# Design review: a nanobody against an Hfq-related protein

The target is an Hfq-related domain-containing protein from the Cyanobacteriota/Melainabacteria group.

Target sequence: MELKGPSEAEVKKFIKFEARMEFITVAGHHFRGTLLWADNSAFHIKLDESEKTITILKTAIVYYAAI

Starting nanobody and first template, numbered sequentially along the chain: QVQLQESGGGLVQAGGSLRLSCAASGRTSNILLMGWFRQAPGKEREFVATILWSVGNTYYTDSVKGRFTISRDNAKNTVYLQMNSLKPDDTAVYYCAAFVLEYDSGGRRHVTIYWGQGTQVTVSS

Modelled complex:
């Protein structure tokens, strides 16, 4: 698996502890923010700069990790 | 730490073809993806195509699907954009980008985006 991301268990911990994350999408978007929650298809993130919440489909993500 | 050199732009008639190249040099061991973005006068830079460096999956903006093909040569750290059936609306400066996983002095990782200088593509009617 060449796409990089935490395990399902790690994701649950990141949500619980409000870990700061970075995400890179297939279209070259670079997002930083707090992972609020996740479902089967998507991550829901509060962005650092604007405090806005965005939804990123898991299939659009190339890379994500806690920072 | 990473330098990108684009080439292959120019003037071409509508319906024609061009092939862009972008060679990465420097600390290239952790490239996540490379891709092409373009900026027409008075507009924001927009995504055109990306390729995941290890696995080779490709992604395109809707307006270029079926006409443009991104490919790579991992041995040369080079990404290509084959541009067919060009339209005047494709006129822009095309920028190569590399998304690179890097480590700071404390060992923490982050993604840095490196950009080329751009190459002009002009499609005349």
């Amino acid at each position: 698996m060449e796409l990089k991301g935490p395990s399902e268990a790690e994701v649950k911990k990141f949500i619980k502890f409000e870990a700061r994350m970075e995400f890179i999408t297939v279209a070259g978007h670079h997002f930083r923010g707090t992972l609020l929650w996740a479902d089967n298809s998507a991550f829901h993130i509060k962005l650092d700069e604007s405090e806005k919440t965005i939804t990123i489909l898991k299939t659009a993500i190339v890379y994500y990790a806690a920072i | 730490q990473v330098q990108l050199q684009e080439s292959g732009g120019g003037l071409v008639q509508a319906g024609g073809s061009l092939r862009l190249s972008c060679a990465a040099s420097g600390r290239t061991s952790n490239i996540l993806l490379m891709g092409w973005f373009r900026q027409a006068p008075g507009k924001e830079r927009e995504f055109v195509a990306t390729i995941l460096w290890s696995v080779g999956n490709t992604y395109y903006t809707d307006s270029v699907k079926g006409r443009f093909t991104i490919s790579r040569d991992n041995a040369k750290n080079t990404v290509y954009l084959q541009m067919n059936s060009l339209k005047p609306d494709d006129t822009a400066v095309y920028y190569c980008a590399a998304f690179v996983l890097e480590y700071d002095s404390g060992g923490r990782r982050h993604v840095t985006i490196y950009w080329g200088q751009g190459t002009q593509v002009t499609v005349s009617s």

All structures and effects on binding described here are a prediction model's estimates, presumably reasonable but not measured.

## 1. Leu32 to Ile, Phe99 to Tyr, Ile113 to Val

Changing Leu32 to Ile in CDR1, with Phe99 to Tyr and Ile113 to Val in CDR3, is predicted to improve binding, and this mutant becomes the template. Tyr99 keeps the ring against target Ile24 and Gly28 and adds a hydrogen bond to the Gly28 backbone. Ile32 and Val113 meet target Tyr63 and His30, respectively, as their predecessors do. Binder Arg108 gains a hydrogen bond to the backbone of target Ile67, while Arg109 loses one to Tyr63. The new hydroxyl plausibly contributes, but the three effects cannot be separated.

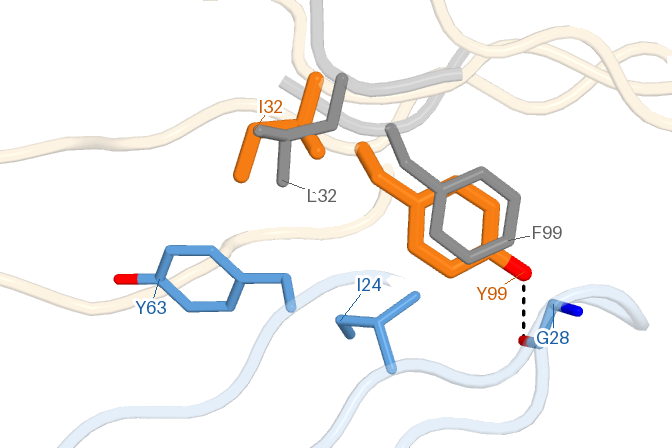
Phe99 to Tyr and Leu32 to Ile, with old side chains in gray, new ones in orange, and target Ile24, Gly28 and Tyr63 in blue. Here and below, any dashes link polar atoms that lie close in one sampled model; some don't hold up in repeat predictions, and the text doesn't count them.

## 2. Leu52 to Phe, Tyr59 to Arg

The CDR2 mutations Leu52 to Phe and Tyr59 to Arg are together predicted to impair binding severely, so the template stays. There, Leu52 rests on target Val62, and Tyr59 on target Met1 and Val26. The mutant cannot be placed reliably, perhaps because this nonpolar patch does not accept the added bulk, the charge or both.

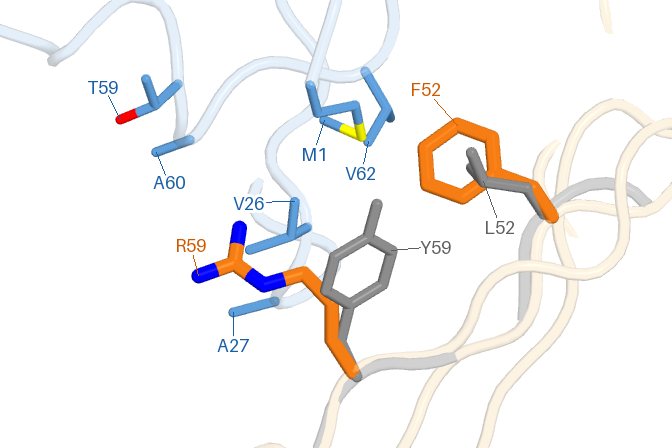
Tyr59 to Arg and Leu52 to Phe, overlaid on the template's pose near target Met1, Val26 and Val62.

## 3. Tyr59 to Trp

With Tyr59 to Trp in CDR2, the mutant outperforms the template in silico and replaces it. Tyrosine lies against target Met1 and Val26, whereas tryptophan spans Val26 and Val62, and binder Leu33 now reaches Val62 too. The broader indole ring probably covers the valines better.

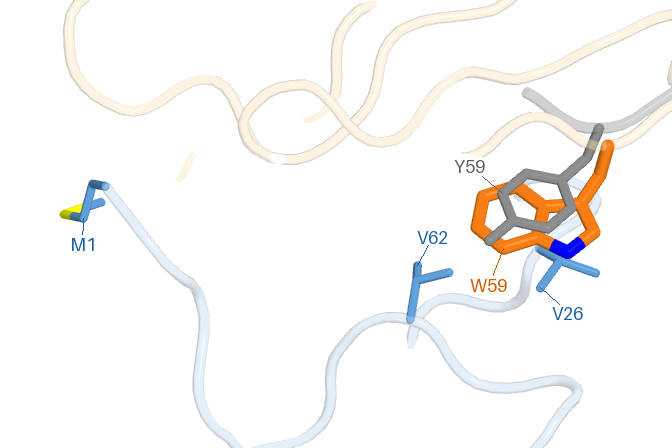
Tyr59 to Trp beside target Met1, Val26 and Val62.

## 4. Leu52 to Gly

Leu52 to Gly in CDR2 is predicted to be very harmful and is not kept. Leucine only grazes target Val62, and glycine makes no lasting contact, while binder Leu101 settles against target Tyr63. So small a loss of contact hardly explains the result. Glycine may loosen the loop or remove support from neighboring binder side chains.

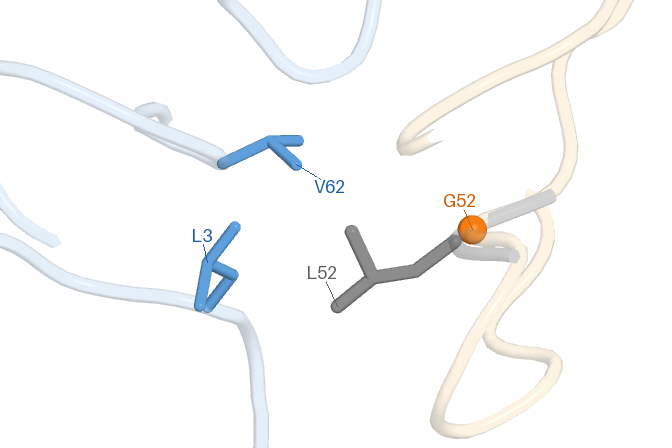
Leu52 to Gly, with target Leu3 and Val62.

## 5. Ile32 to Leu, Tyr99 to Phe, Val111 to Ala

This mutant combines two reversions, Ile32 to Leu and Tyr99 to Phe, with Val111 to Ala in CDR3, and it underperforms in silico. Leu32 keeps target Tyr63 but loses Leu3, and Phe99 lacks the hydroxyl that bonds to target Gly28. Ala111 retains the backbone hydrogen bond to target Glu22 and the contacts with Ile24 and Tyr63, but not valine's packing against Glu22 and His30. Binder Trp59 also leaves target Val62. Any of these losses could matter, and the template is retained.

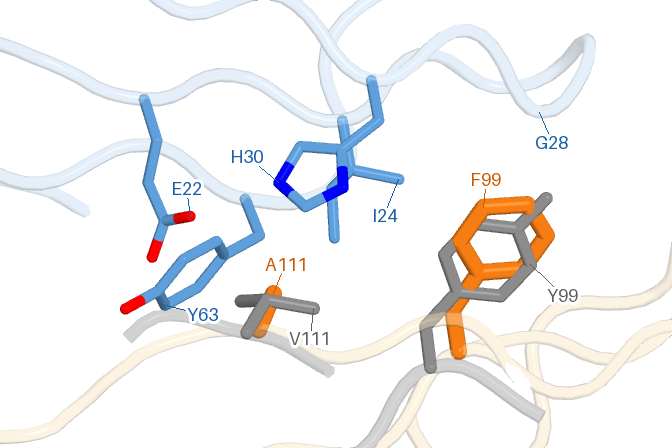
Val111 to Ala and Tyr99 to Phe among target Glu22, Ile24, Gly28, His30 and Tyr63.

## 6. Ile32 to Leu, Val113 to Ser

Pairing Ile32 to Leu in CDR1 with Val113 to Ser in CDR3 is predicted to impair binding, and neither is adopted. Leu32 again loses target Leu3, and the small, polar serine gives up valine's contact with target His30. Binder Leu33 also parts from target Val62. Both mutants that restore Leu32 fall behind, which hints at a preference for isoleucine, though neither isolates it.

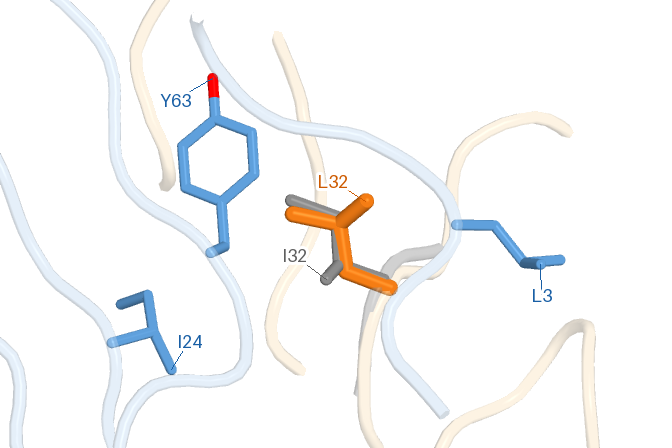
Ile32 to Leu near target Leu3, Ile24 and Tyr63.

## 7. Leu101 to Gln, Arg109 to Gln

In CDR3, Leu101 to Gln and Arg109 to Gln are predicted to be harmless but bring no gain, so the template stands. Leu101 brushes target Tyr63, and Arg109 skims Glu22, Tyr63, Ala65 and Ile67. Each glutamine forms a hydrogen bond to Tyr63. These bonds may only repay the cost of taking polar groups out of water.

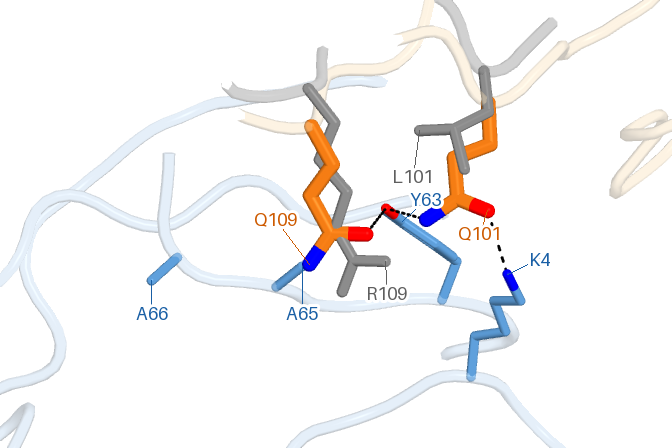
Arg109 to Gln and Leu101 to Gln, with target Lys4, Tyr63, Ala65 and Ala66.

## 8. Thr50 to Lys

The CDR2 mutant Thr50 to Lys underperforms by a wide margin in silico and is set aside. Threonine hydrogen-bonds to the backbone of target Val26, while lysine yields no dependable model of the complex. A long, charged side chain probably does not fit where a short one meets the target's main chain.

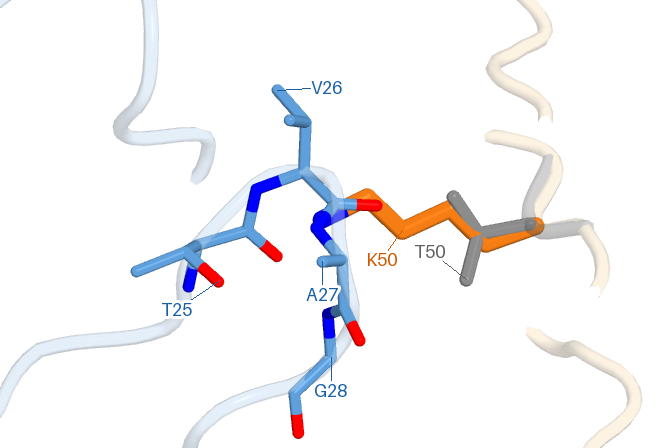
Thr50 to Lys, superimposed on the template's pose beside target Thr25, Val26, Ala27 and Gly28.

## 9. Leu101 to Phe

Leu101 to Phe in CDR3 is predicted to be helpful and enters the template. A glancing touch on target Tyr63 becomes steady packing, plausibly because the aromatic rings fit well together. Elsewhere, binder Phe37 meets target Gly28, Leu52 meets target Met1, and Arg109 hydrogen-bonds to Tyr63. In exchange, binder Ile32 and Leu33 lose target Tyr63 and Val62, respectively.

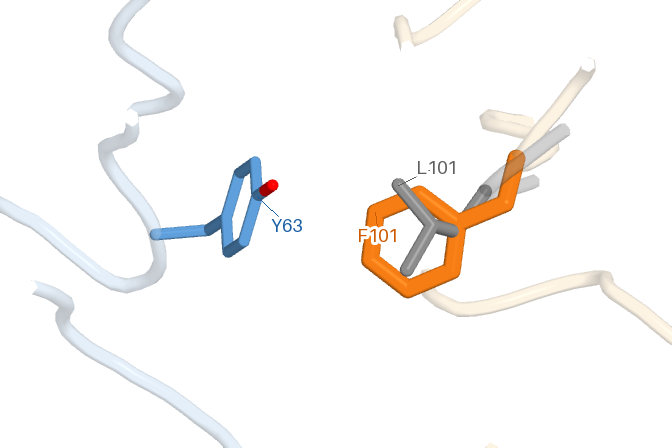
Leu101 to Phe next to target Tyr63.

## 10. Leu52 to Tyr, Ser54 to Pro

Introducing Leu52 to Tyr and Ser54 to Pro into CDR2 is predicted to impair binding greatly, and both are dropped. In the template, Leu52 lies against target Met1 and Ser54 has no stable target partner. The mutant's placement is too uncertain to read contacts from. Tyrosine may be too large, as phenylalanine may be in mutant 2, or proline may distort the loop.

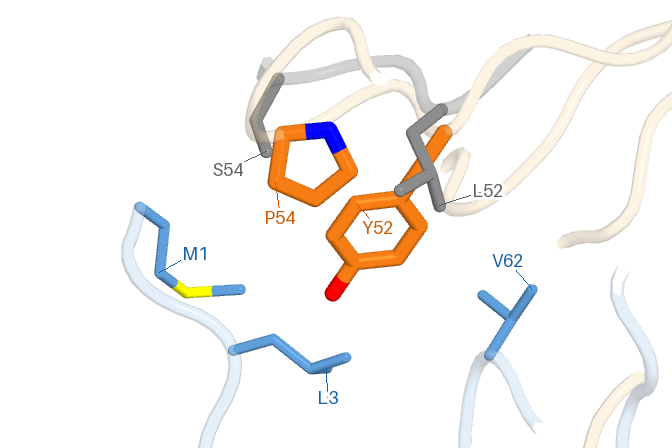
Leu52 to Tyr and Ser54 to Pro, with target Met1, Leu3 and Val62.

## 11. Asp104 to Thr

Asp104 to Thr in CDR3 performs about as well as the template in silico and is not adopted here. Neither residue holds a contact with the target, which probably explains why removing the negative charge matters so little.

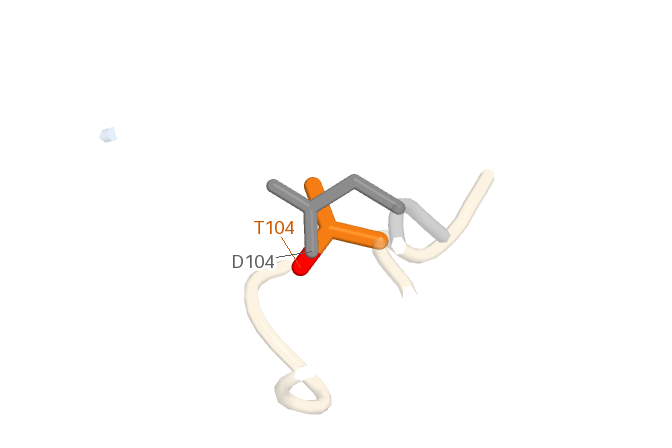
Asp104 to Thr, with no target residue near enough to show.

## 12. Phe101 to Tyr

Changing Phe101 to Tyr in CDR3 is predicted to be strongly harmful, so phenylalanine stays. Its packing against target Tyr63 gives way to faint contact with Lys4 and Tyr63. Binder Val111 loses a backbone hydrogen bond to target Arg32, and binder Phe37 and Leu52 lose target Gly28 and Met1, although Ile32 and Leu33 recover Tyr63 and Val62. The added hydroxyl may lack room or a partner, displacing the ring and disturbing the wider interface.

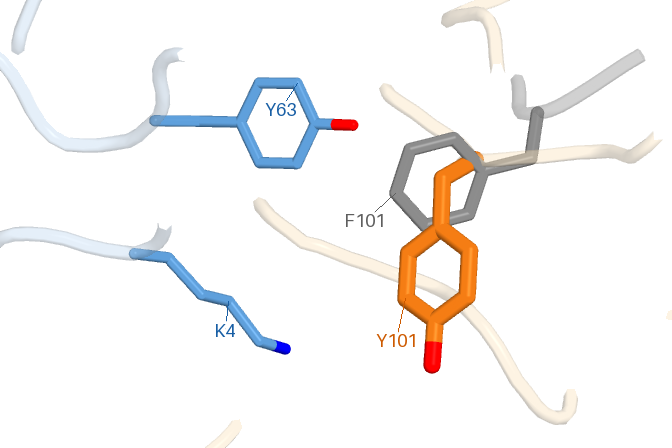
Phe101 to Tyr beside target Lys4 and Tyr63.

## 13. Trp59 to Lys

With Trp59 to Lys in CDR2, the mutant heavily underperforms in silico and is discarded. Tryptophan covers target Val26 and Val62. The mutant binds in a different modelled pose, where lysine hydrogen-bonds to the backbone of target Lys58 and Ile61 and leans on target Thr59 and Val62. These polar bonds apparently cannot replace a broad ring over the valines.

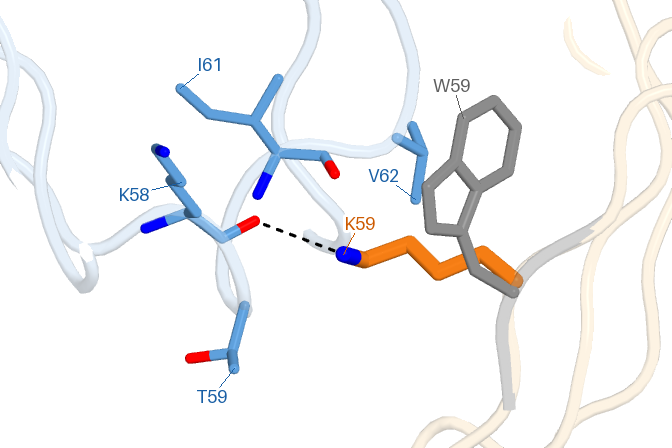
Trp59 to Lys, with the template laid onto the mutant's pose near target Lys58, Thr59, Ile61 and Val62.

## 14. Thr50 to Ile, Phe101 to Met

Thr50 to Ile in CDR2 and Phe101 to Met in CDR3 are jointly predicted to be harmful, leaving the template unchanged. Isoleucine touches target Val26 but lacks the hydroxyl to bond with its backbone. Methionine still meets target Tyr63, though without a ring. Binder Phe37 loses target Gly28, Arg109 loses its bond to Tyr63, and Leu52 moves from target Met1 to Val62, while binder Ile32 and Leu33 pick up Tyr63 and Ile24. Either mutation could be responsible.

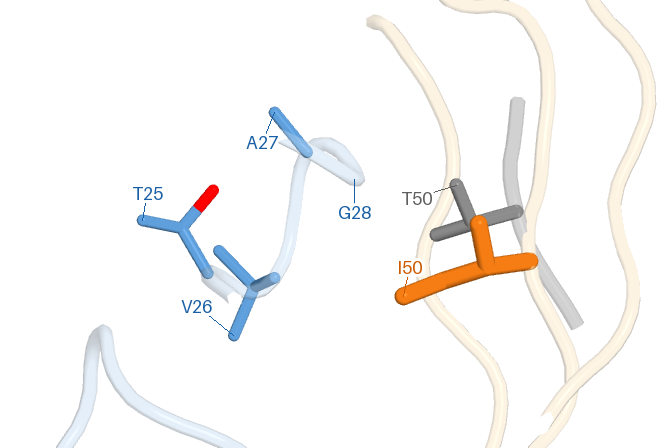
Thr50 to Ile alongside target Thr25, Val26, Ala27 and Gly28.

## 15. Tyr99 to Glu

The CDR3 mutation Tyr99 to Glu is predicted to impair binding drastically and is rejected. Tyrosine both lies against target Ile24 and Gly28 and bonds to the Gly28 backbone, whereas no trustworthy pose emerges with glutamate. Losing the ring and bringing a charge onto a largely nonpolar surface are likely causes.

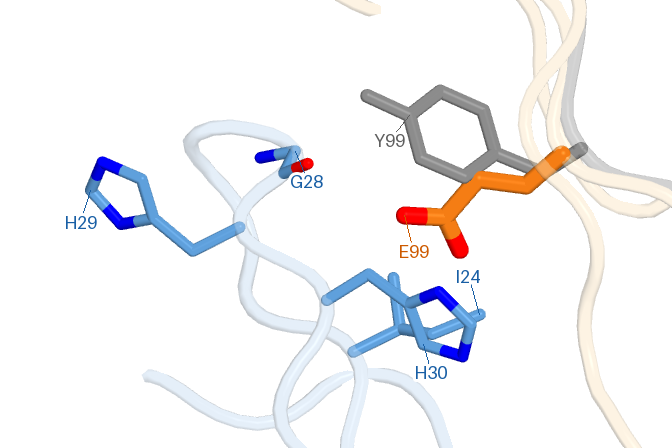
Tyr99 to Glu, overlaid on the template's pose with target Ile24, Gly28, His29 and His30.

## 16. Leu33 to Met, Asp104 to Thr

Carrying Leu33 to Met in CDR1 and Asp104 to Thr in CDR3, this mutant outperforms the template in silico and takes its place. Leucine only brushes target Ile24, Thr25 and Gly28, while the longer, flexible methionine settles onto Ile24. Binder Leu52 also gains target Val62. Position 104 still makes no steady contact, and its mutation alone is neutral in mutant 11, so Met33 probably accounts for the gain.

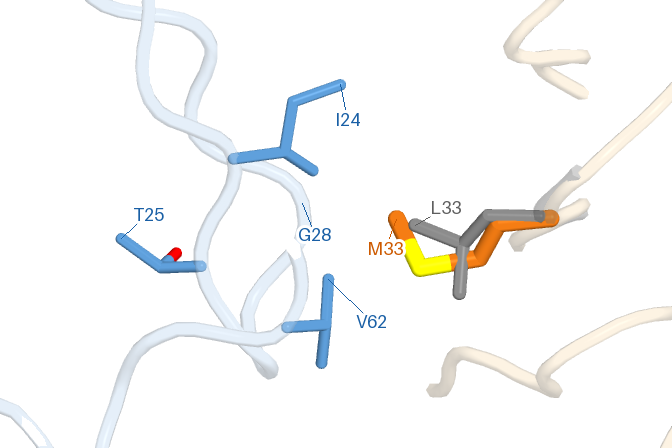
Leu33 to Met among target Ile24, Thr25, Gly28 and Val62.

## 17. Arg108 to Gly, Arg109 to Met, Val111 to Asn

Three CDR3 mutations, Arg108 to Gly, Arg109 to Met and Val111 to Asn, are predicted to be very harmful in combination, and none is kept. In the template, Arg108 rests on target Ile67 and Arg109 makes only light contacts. Val111 forms backbone hydrogen bonds to target Glu22 and Arg32 and nestles among Glu22, Ile24, His30 and Tyr63. The mutant has no reliable placement. A polar asparagine in that niche is a reasonable suspect, but losing the arginines could also matter.

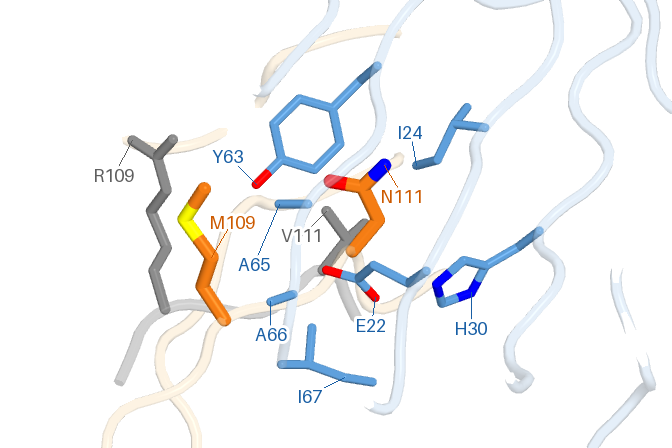
Val111 to Asn and Arg109 to Met, laid onto the template's pose near target Glu22, Ile24, His30, Tyr63 and Ile67.

## 18. Arg109 to Lys

Arg109 to Lys in CDR3 is predicted to impair binding sharply, so arginine remains. Both side chains merely skim target Glu22, Tyr63, Ala66 and Ile67. Further away, binder Ile32 loses target Leu3 and Trp59 loses target Val62, while Arg108 gains a hydrogen bond to the Ile67 backbone. The local contacts do not explain so large an effect, especially as glutamine is tolerated here in mutant 7.

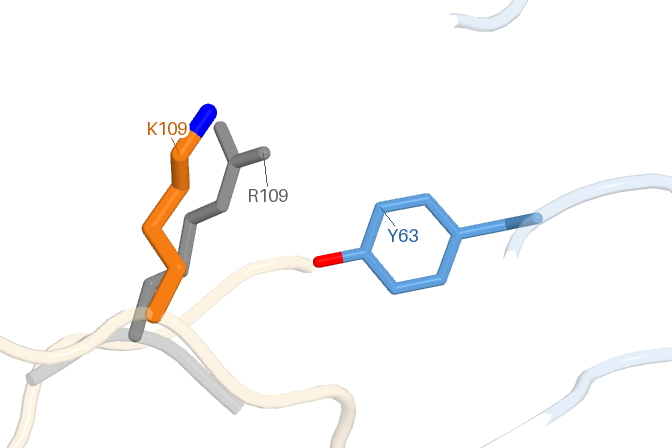
Arg109 to Lys next to target Tyr63.

## 19. Val55 to Lys

Val55 to Lys in CDR2 is predicted to be harmless but no better, and the template is kept. Lysine gives up valine's contact with target Met1. Binder Phe101 reaches Met1 instead, and Arg108 bonds to the backbone of target Ile67. These gains may offset the loss, or the valine contact may simply be worth little.

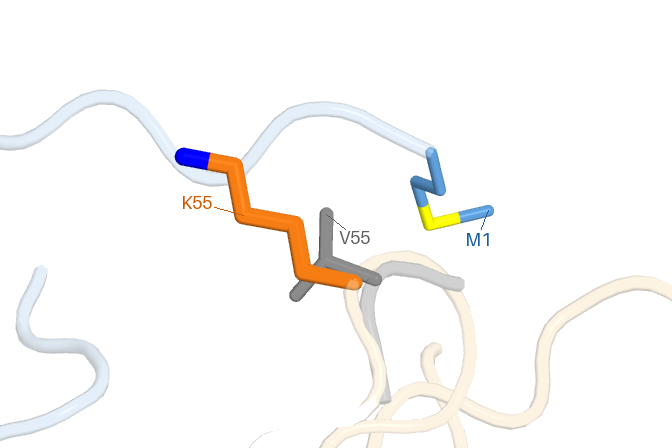
Val55 to Lys near target Met1.

## The final design and what the target wants

The best design overall is mutant 16, which far outperforms the starting nanobody in silico and has a confidently predicted interface. It carries Leu32 to Ile, Leu33 to Met, Tyr59 to Trp, Phe99 to Tyr, Leu101 to Phe, Asp104 to Thr and Ile113 to Val.

Final sequence: QVQLQESGGGLVQAGGSLRLSCAASGRTSNIIMMGWFRQAPGKEREFVATILWSVGNTWYTDSVKGRFTISRDNAKNTVYLQMNSLKPDDTAVYYCAAYVFEYTSGGRRHVTVYWGQGTQVTVSS

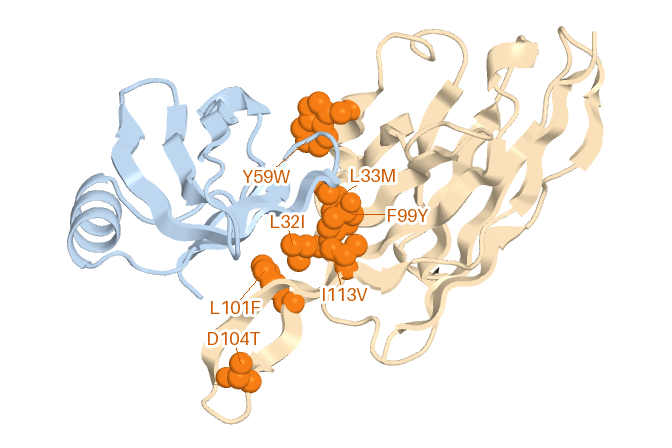
The whole final complex, with the target in pale blue, the binder in pale orange and side chains that differ from the start as orange spheres.

The predictions favor close nonpolar cover of the target's strand residues Ile24, Val62 and Tyr63 and its loop residue Val26. On the binder, the clearest support is for a broad Trp59 over the valines, Phe101 against Tyr63 and a flexible Met33 on Ile24. Compact, branched side chains appear to suit Ile32 on target Leu3, Val111 among Ile24, His30 and Tyr63, and Val113 on His30, though that evidence comes from combined mutations. Binder Leu52 seems best left medium-sized and aliphatic. Framework Phe37 and Phe47 cover target Gly28 and Ala27 but are untested.

The favored polar contacts involve main-chain atoms: binder Thr50 and Tyr99 bond to the backbone of target Val26 and Gly28, and the backbone of Val111 bonds to target Glu22 and Arg32. Extra hydrogen bonds from glutamines to Tyr63 bring no predicted gain.

The predictions argue against the charged residues tried at binder positions 50, 59 and 99, glycine and possibly aromatic rings at 52, tyrosine at 101 and lysine at 109. Even conservative mutations therefore need checking one by one. Binder positions 55 and 104 each accept a change of charge with little predicted effect and look the most open to variation.